An exposed strand edge poses a double chemical problem: its backbone needs hydrogen-bond partners, while the nonpolar side chains beside it need cover from water. The target, a DUF4402 domain-containing protein from Bacteroidales, presents two such edges with a hydrophobic groove between them. The starting design, an 88-residue minibinder, lays a long strand in that groove and rests two helices on a neighbouring patch. All structures and binding changes described here are computational predictions rather than experimental observations.

Target sequence: MKKYSIIIIIIMFGSYGLAQSGPNLPQRTALVSATQALHFGDLTVLSNSSGGTVSVDYNGIRSATGSVVLLNMGNAAQQGIFELKICPGRLINITYNNTITLTGSNGGSLLLHVGPANIGASGATFLSNKGCDDTHYITVGGTLDVSSVSSNPAGLYTGTFSLTFVQQ

Starting binder: MNSVEVEEDGDGGRWRYTAPVSAELNGRNVEQVEIAEEWVRIYRERRKDGDPDEVREEVRRELEEAIAGYSESDRRFMLELFDALAAQ

A model of the two together, with the target as the first chain:
């Protein structure tokens, strides 16, 4: 009953073999995927304090200011990573929202300042200079405000951010 | 949470991608943070008269004993906070 045989073989799979969940893009278009989420890891804030910030840069290095204390409790901090495949010779503009709000699992909110990315601040451009199937890595950090928030309960704070790529 | 929006016109395209972000704010209540801070003050006072590393390990053991009645996750939080502050 193996019509394609194994396949898995695979690859001789005509039009269907590449019908994965991703878009069926023409050769002149780009493929983008987020392969790593942005995580700030575990942190707390000292008593009777005005707070501070936690930052993760686009290399994944975490730091804090003020009365924010970084903890190692099993949730590793990491930068966001996007993979872009696009044929060479294209000028790509990258934009993203400058701030977003993270919502706490037990209430409260924290303000995130997104970026910079490895290619620069929102509005940066780069020239695609790899083969159509080769990957450009766009890595993104951010800075989370934990300042002046005396009523932020402990919990998991989550949100989303959007990255827009425009071929110029 | 990952999404791809593809929009293409004659000379190019536009792609919009949404990605998740998170942070874990620890410390279920002010009491646990205050306990760790108090034991850091104890360490800082005692280290004036001893080897900082030996004093830190001694005070840390005393903290572990003092918080033995807490849950494992709460003890782990307080000890991690002690360690982070003591290293400053």
């Amino acid at each position: 009953m193996k019509k394609y045989s194994i396949i898995i073989i695979i690859i001789m799979f005509g039009s269907y073999g590449l019908a994965q969940s991703g878009p069926n893009l023409p050769q002149r278009t780009a493929l983008v995927s987020a392969t790593q989420a942005l995580h700030f890891g575990d942190l707390t804030v000292l008593s009777n304090s005005s707070g501070g910030t936690v930052s993760v840069d686009y290399n994944g290095i975490r730091s804090a200011t003020g009365s924010v204390v970084l903890l190692n409790m099993g949730n590793a901090a990491q930068q966001g990573i996007f993979e872009l495949k696009i044929c060479p010779g294209r000028l790509i503009n990258i934009t993203y929202n400058n701030t977003i709000t993270l919502t706490g699992s037990n209430g409260g909110s924290l303000l995130l300042h997104v970026g910079p990315a490895n290619i620069g601040a929102s509005g940066a451009t780069f020239l695609s200079n790899k083969g159509c199937d080769d990957t450009h890595y766009i890595t993104v950090g951010g800075t989370l405000d934990v300042s002046s928030v005396s009523s932020n309960p402990a919990g998991l704070y989550t949100g989303t951010f959007s990255l827009t790529f425009v071929q110029q | 949470m990952n999404s791809v929006e593809v929009e293409e016109d004659g000379d190019g395209g536009r792609w919009r991608y949404t990605a998740p972000v998170s942070a874990e704010l620890n410390g279920r209540n002010v009491e646990q943070v205050e306990i760790a801070e108090e034991w850091v003050r104890i360490y800082r006072e005692r280290r004036k008269d001893g080897d900082p590393d030996e004093v830190r390990e001694e005070v840390r053991r005393e903290l572990e004993e003092a918080i033995a009645g807490y849950s494992e996750s709460d003890r782990r939080f307080m000890l991690e906070l002690f360690d982070a502050l003591a290293a400053q």

Each trial modifies the template, meaning the best design so far.

## Trial 1: Position 14

The first mutation is R to Y at position 14, on the binder strand, where the arginine lies against target T164 and V166. Predicted binding is essentially unchanged, and the template keeps arginine. Tyrosine covers the same residues, suggesting that a ring and arginine's aliphatic stem serve equally well.

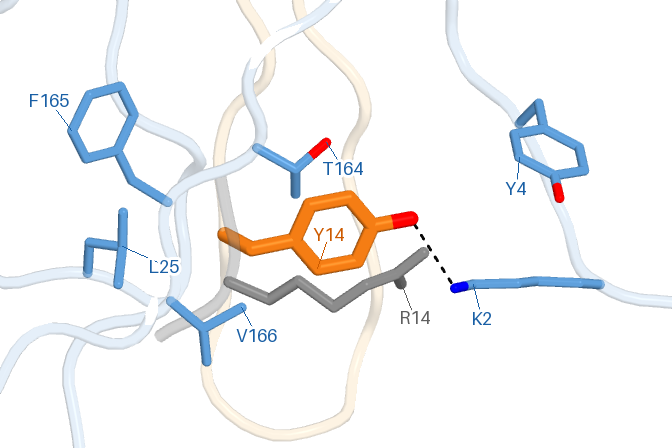
R to Y at position 14 near target T164, F165 and V166, with the old side chain gray, the new one orange and target residues blue. Dashes in these pictures mark polar contacts in a single prediction; only those that persist from model to model count as bonds in the text.

## Trial 2: Position 23

Binder A23 touches target F40 and pairs with the backbone of Y157. With A to L at position 23, predicted affinity holds level, so alanine stays. Leucine reaches further, adding target L43, L144 and Y157 to its packing, but the contacts do not explain why this earns nothing.

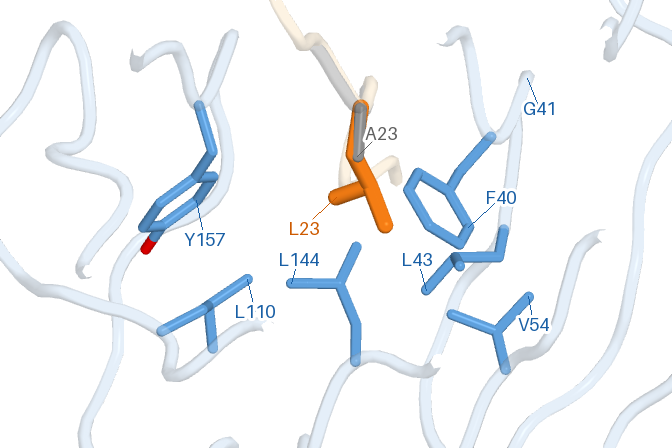
A to L at position 23, with target F40, L43, L144 and Y157.

## Trial 3: Position 25

L to R at position 25 replaces a leucine near the strand's end that sits against target L43, T44, N152 and Y157. Predicted affinity increases, and this becomes the template. Arginine keeps the backbone pairing with target G155, lies along V45, N152, A154 and Y157, and hydrogen-bonds to the backbone of S147. Its advantage is probably a long nonpolar stem that delivers a charged donor to the target loop's carbonyls.

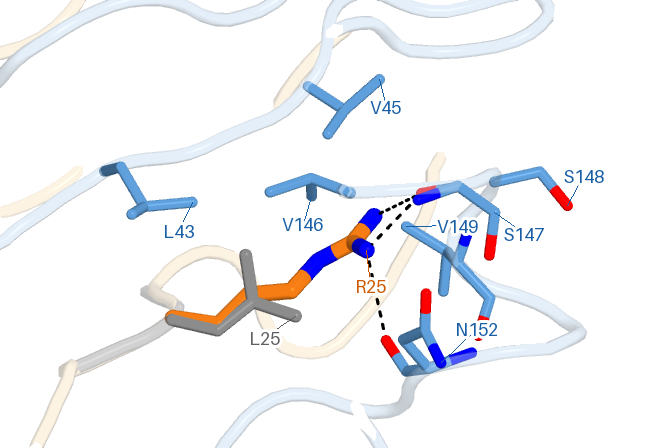
L to R at position 25, with target V45, S147 and N152.

## Trial 4: Positions 4, 37 and 77

Three mutations come together: V to S at position 4, E to L at position 37, and F to G at position 77. The loop valine touches target A34, the first-helix glutamate meets L46 and hydrogen-bonds to S47, and the third-helix phenylalanine covers T44, L71 and M73.

Predicted binding is greatly reduced, and the template stands. Binder L37 contacts target L46 and V69, but binder S4 and G77 find no lasting partner, and the binder shifts. Losing the ring for a helix-weakening glycine is a plausible cause, though the mutations cannot be separated.

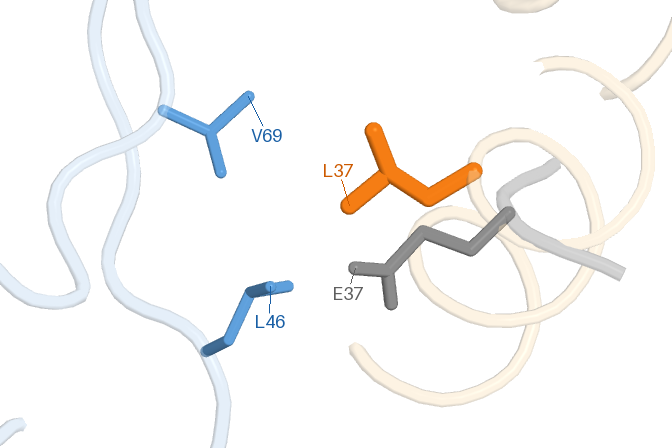
E to L at position 37 beside target L46 and V69, with the old binder overlaid on the new pose.

## Trial 5: Position 16

R to I at position 16 removes a strand arginine that touches and hydrogen-bonds to target S162. The variant is comparable by the score and is not kept. Isoleucine only grazes target S162, L163 and T164, so that hydrogen bond seems to contribute little.

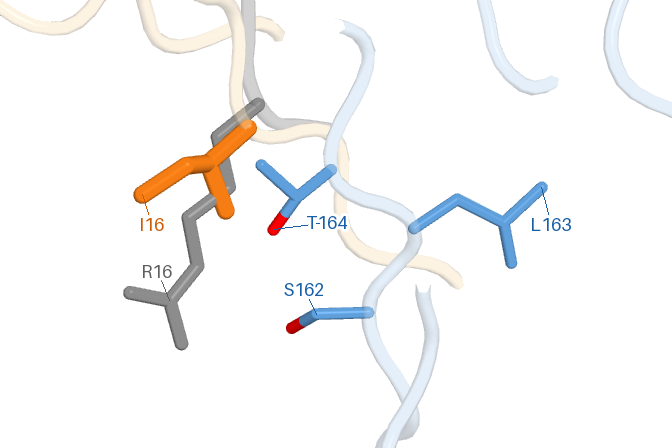
R to I at position 16, with target S162, L163 and T164.

## Trial 6: Position 25

Binder R25 runs along target V45, N152, A154 and Y157 to the S147 backbone. On changing R to D at position 25, predicted affinity decreases, so arginine remains. Aspartate contacts target L43, A154 and Y157 and preserves the strand pairing, but the bond to S147 disappears. A short, negative side chain with no donor is presumably a poor partner for carbonyl oxygens.

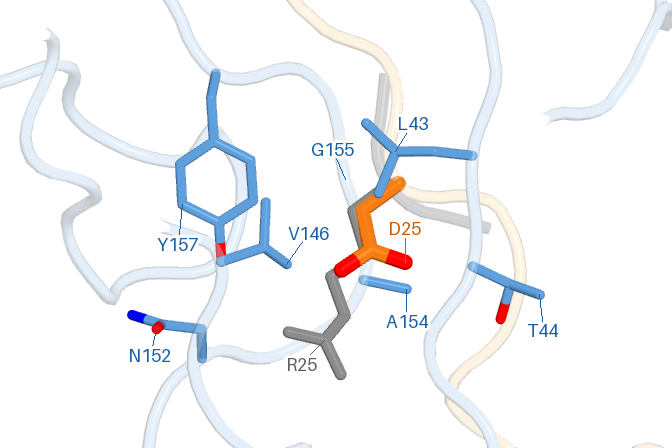
R to D at position 25, with target L43, A154 and Y157.

## Trial 7: Position 17

Y to L at position 17 alters a strand residue nestled against target V32, F82 and F165. Predicted binding is improved, and leucine joins the template. It retains those neighbours and the backbone bond to target L163, and also touches S33. This nonpolar pocket may prefer a compact side chain with no hydroxyl to accommodate, although the contacts differ little.

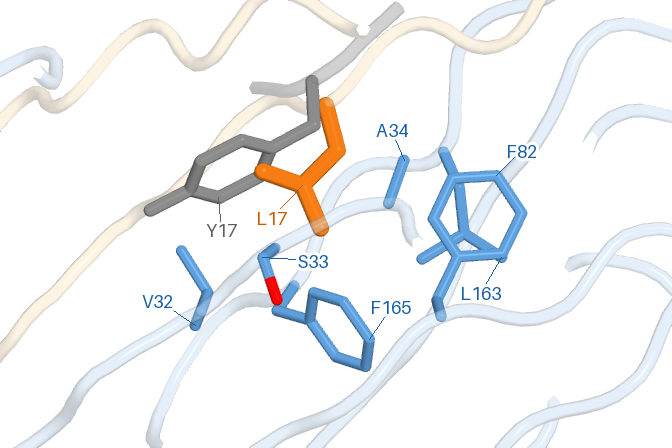
Y to L at position 17, with target V32, S33, F82 and F165.

## Trial 8: Position 77

F to Y at position 77 adds a hydroxyl to the ring covering target T44, L71 and M73. Predicted affinity decreases sharply, and phenylalanine stays. Tyrosine keeps those contacts and even hydrogen-bonds to target T44, but binder E37 loses contact with target L46 and its bond to the S47 backbone, while binder R25 switches a bond from target S148 to N152. Perhaps the hydroxyl is costly to bury and disturbs the seating of the helices.

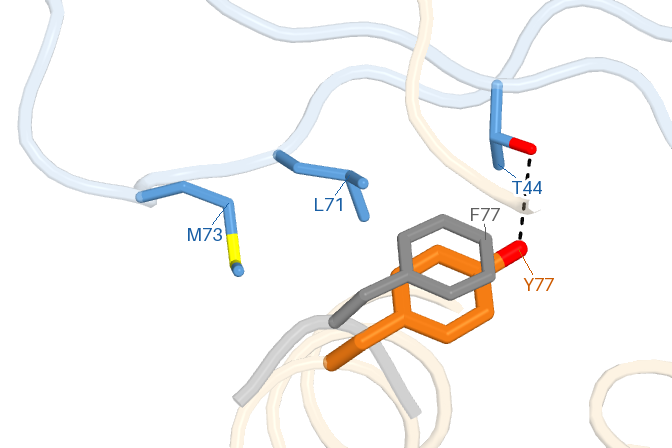
F to Y at position 77, with target T44, L71 and M73.

## Trial 9: Position 18

Next is T to F at position 18, where the strand threonine touches target S162. Predicted binding is about the same, leaving the template as it is. The ring spans target T160 and S162, small polar residues that probably offer little hydrophobic reward.

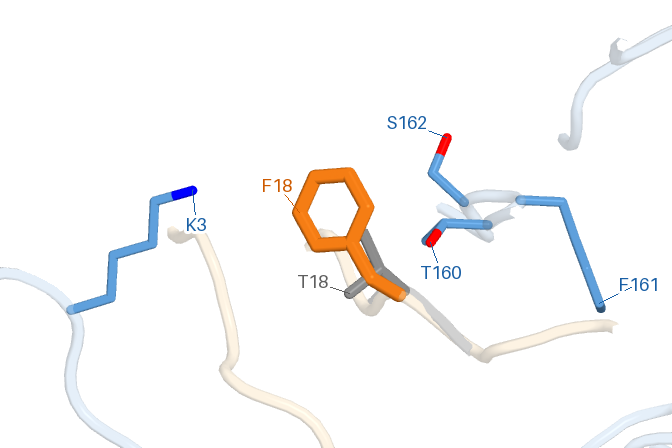
T to F at position 18, with target T160, F161 and S162.

## Trial 10: Positions 6, 25 and 34

This trial combines V to Q at position 6, R to V at position 25, and E to S at position 34. The loop valine has no stable partner, the arginine bonds to the backbones of target S147 and S148, and the helical glutamate skims S47.

The combination is inferior by the score and is dropped. Binder Q6 gains a bond to the target V32 backbone and binder S34 remains marginal, while the new valine touches target L43, A154 and Y157 without bonding to the loop. That loss may be responsible, as with aspartate, but it is not isolated here.

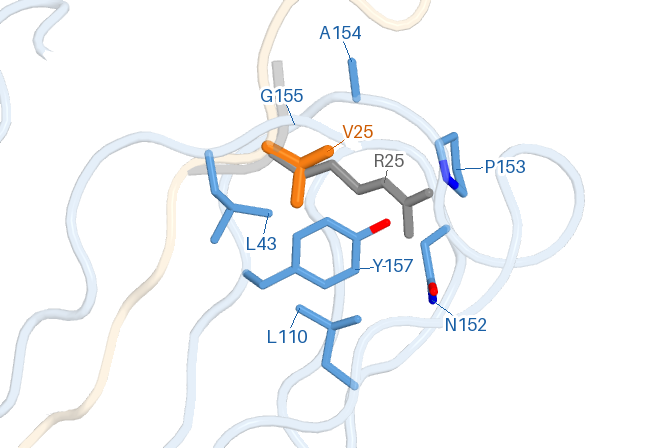
R to V at position 25, with target L43, A154 and Y157.

## Trial 11: Positions 3, 21 and 26

Here the mutations are S to V at position 3, V to A at position 21, and N to H at position 26. The loop serine makes no persistent contact. The strand valine sits in the groove among target residues including L38, F40, L102, L112 and F161, and the asparagine bonds to target D42 while touching L71 and M73.

Predicted affinity increases, and all three enter the template. Binder V3 stays free, and A21 keeps its backbone pairing but rests only on target L38 and F161. Histidine preserves the asparagine's interactions and adds packing against target D42. That fuller fit could help, but no single mutation can be credited.

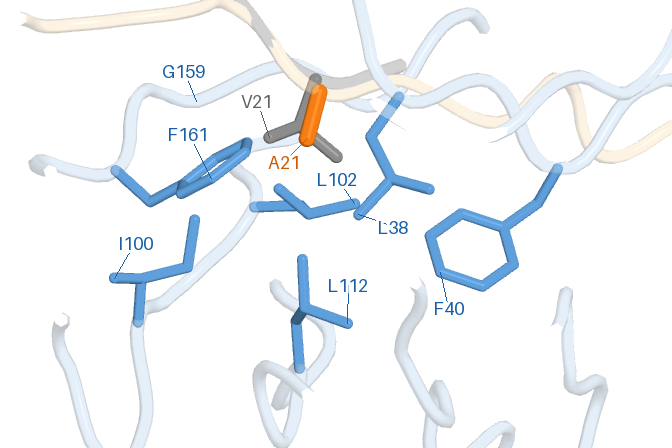
V to A at position 21, with target L38, F40, L102, L112 and F161.

## Trial 12: Positions 4, 23 and 33

V to G at position 4 accompanies A to G at position 23 and V to M at position 33. Beforehand, the loop valine touches target S33 and A34, the alanine pairs with target Y157, and the helical valine meets target L46 and S47.

Predicted binding is reduced, so none is kept. Binder G23 still pairs, but G4 and M33 only brush the target, although binder V3 picks up target A34 and T35. Looser packing and glycine's flexibility could both contribute.

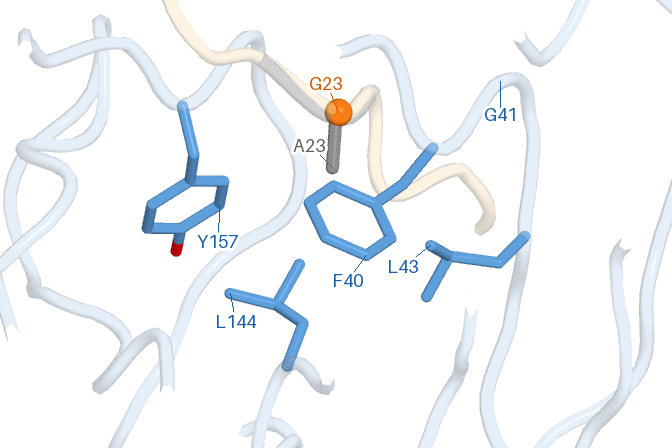
A to G at position 23, with target F40, L43, L144 and Y157.

## Trial 13: Position 28

R to G at position 28 removes a loop side chain that scarcely reaches target A154. Predicted affinity hardly moves, and the template retains arginine. Glycine has only glancing contact with target V149 and A154, consistent with a peripheral position.

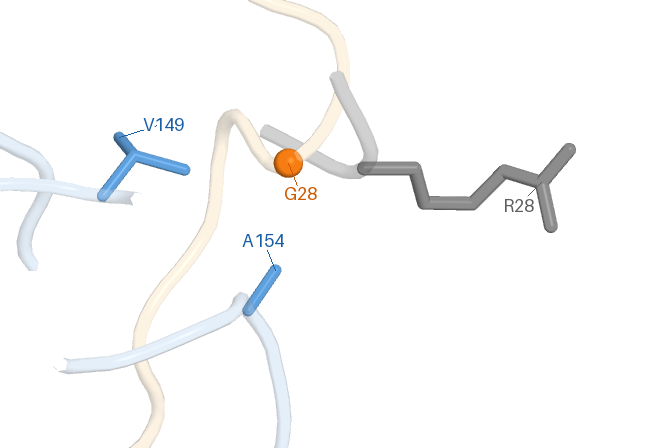
R to G at position 28, with target V149 and A154.

## Trial 14: Position 25

Binder R25 now contacts target L43, V45, A154 and Y157 and bonds to the backbones of S147 and N152. R to K at position 25 leaves predicted binding effectively unchanged, and arginine stays. Lysine keeps target L43, Y157 and the N152 bond, supporting the inference that a long, positive donor matters more than arginine's exact contacts.

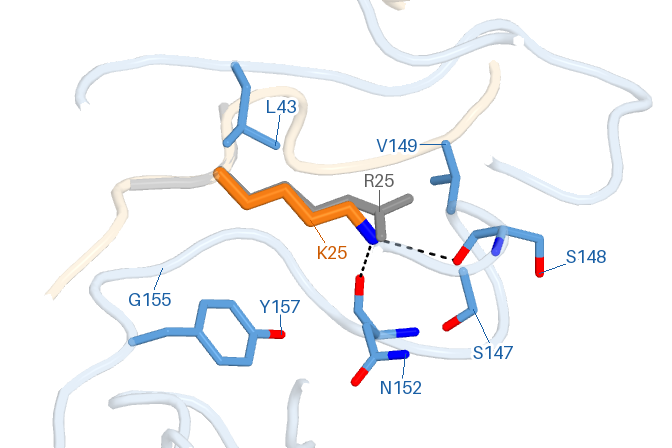
R to K at position 25, with target L43, S147, N152 and Y157.

## Trial 15: Position 15

W to M at position 15 replaces a strand indole lying over target A30, V32, F165 and Q167. The two designs are about equal by the score, so tryptophan remains. Methionine loses target Q167 but holds the nonpolar neighbours and the backbone pairing, which apparently suffices.

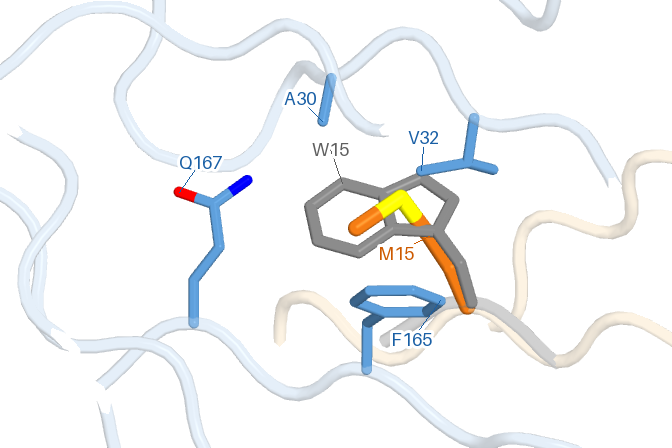
W to M at position 15, with target A30, V32, F165 and Q167.

## Trial 16: Position 2

Binder N2, in the terminal loop, leans on target A34. After N to T at position 2, predicted affinity is much as before, and the template stands. Threonine just skims target A34 and T35, suggesting that little depends on this side chain.

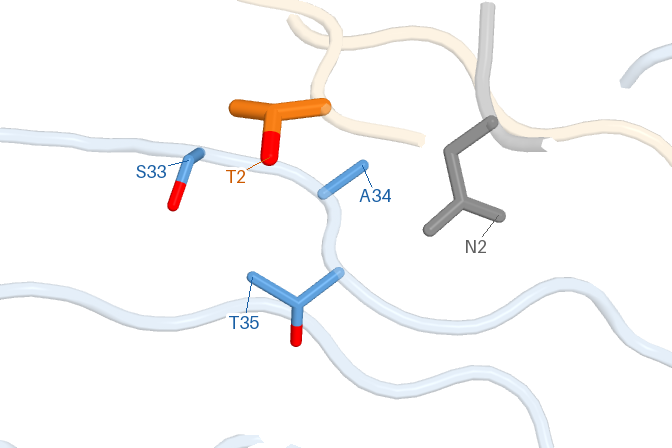
N to T at position 2 near target S33, A34 and T35, with the old binder overlaid on the new pose.

## Trial 17: Position 84

A to I at position 84 enlarges a third-helix residue at the fringe of target V69, L70 and L71. Predicted binding shows no clear change, and alanine is retained. Isoleucine settles against target V69, but binder L81 loses target L71 and binder L85 loses target V69, so the bulk seems merely to redistribute packing.

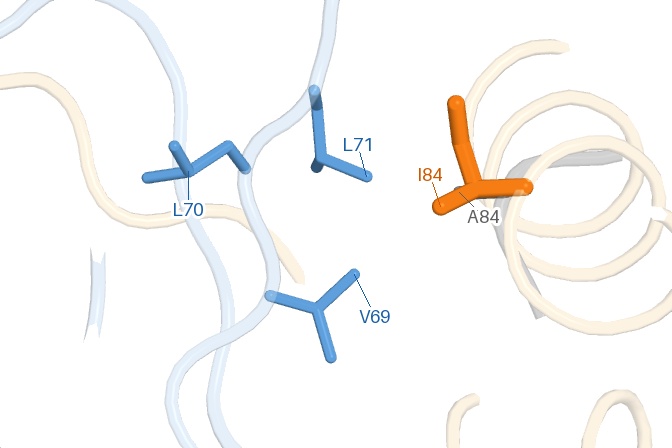
A to I at position 84, with target V69, L70 and L71.

## Trial 18: Position 33

V to K at position 33 puts a charge where the first helix meets target L46 and S47. Predicted affinity stays roughly level, and valine is kept. Lysine gives up that packing for a hydrogen bond to the target V45 backbone, possibly an even exchange.

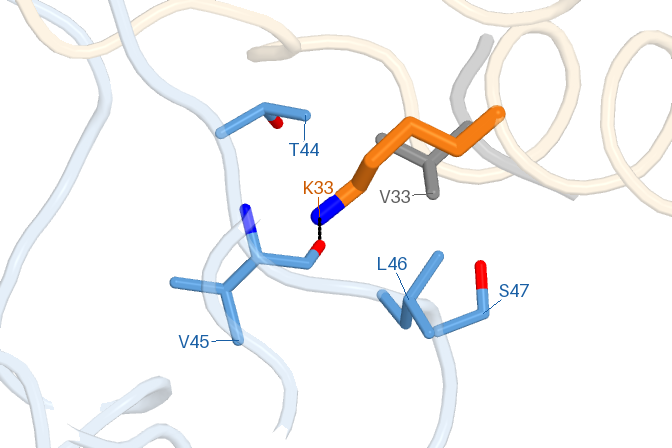
V to K at position 33, with target V45, L46 and S47.

## The final design and what the target wants

The best design is the template from trial 11, carrying V3, L17, A21, R25 and H26 as its changes. It is far superior to the start by the score, and its interface is predicted with confidence.

Final binder: MNVVEVEEDGDGGRWRLTAPASAERHGRNVEQVEIAEEWVRIYRERRKDGDPDEVREEVRRELEEAIAGYSESDRRFMLELFDALAAQ

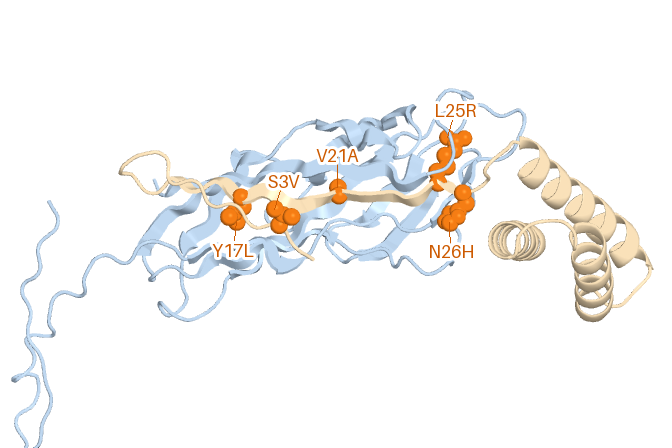
The final complex, with the target pale blue, the binder pale orange and side chains that differ from the start as orange spheres.

The predictions favor a binder strand, roughly positions 14 to 26, whose backbone pairs with both edges of the groove. Nonpolar side chains line it: tryptophan or methionine at 15, leucine over tyrosine at 17, and alanine at 19, 21 and 23, with leucine tolerated at 23. Position 25 does best with arginine or lysine reaching the target loop's backbone. Histidine suits position 26 beside target D42, though it is tested only together with binder V3 and A21.

On the helices, the favored design covers target T44, L46, V69, L71 and M73 with binder F77, L81 and L85, while binder E37 bonds to target S47. The predictions argue against tyrosine at 77, against aspartate at 25 and, less certainly, against glycine in place of packing side chains. The substitutions tried at 2, 14, 16, 18, 28 and 84 make little difference, and extra contacts alone do not guarantee higher predicted affinity.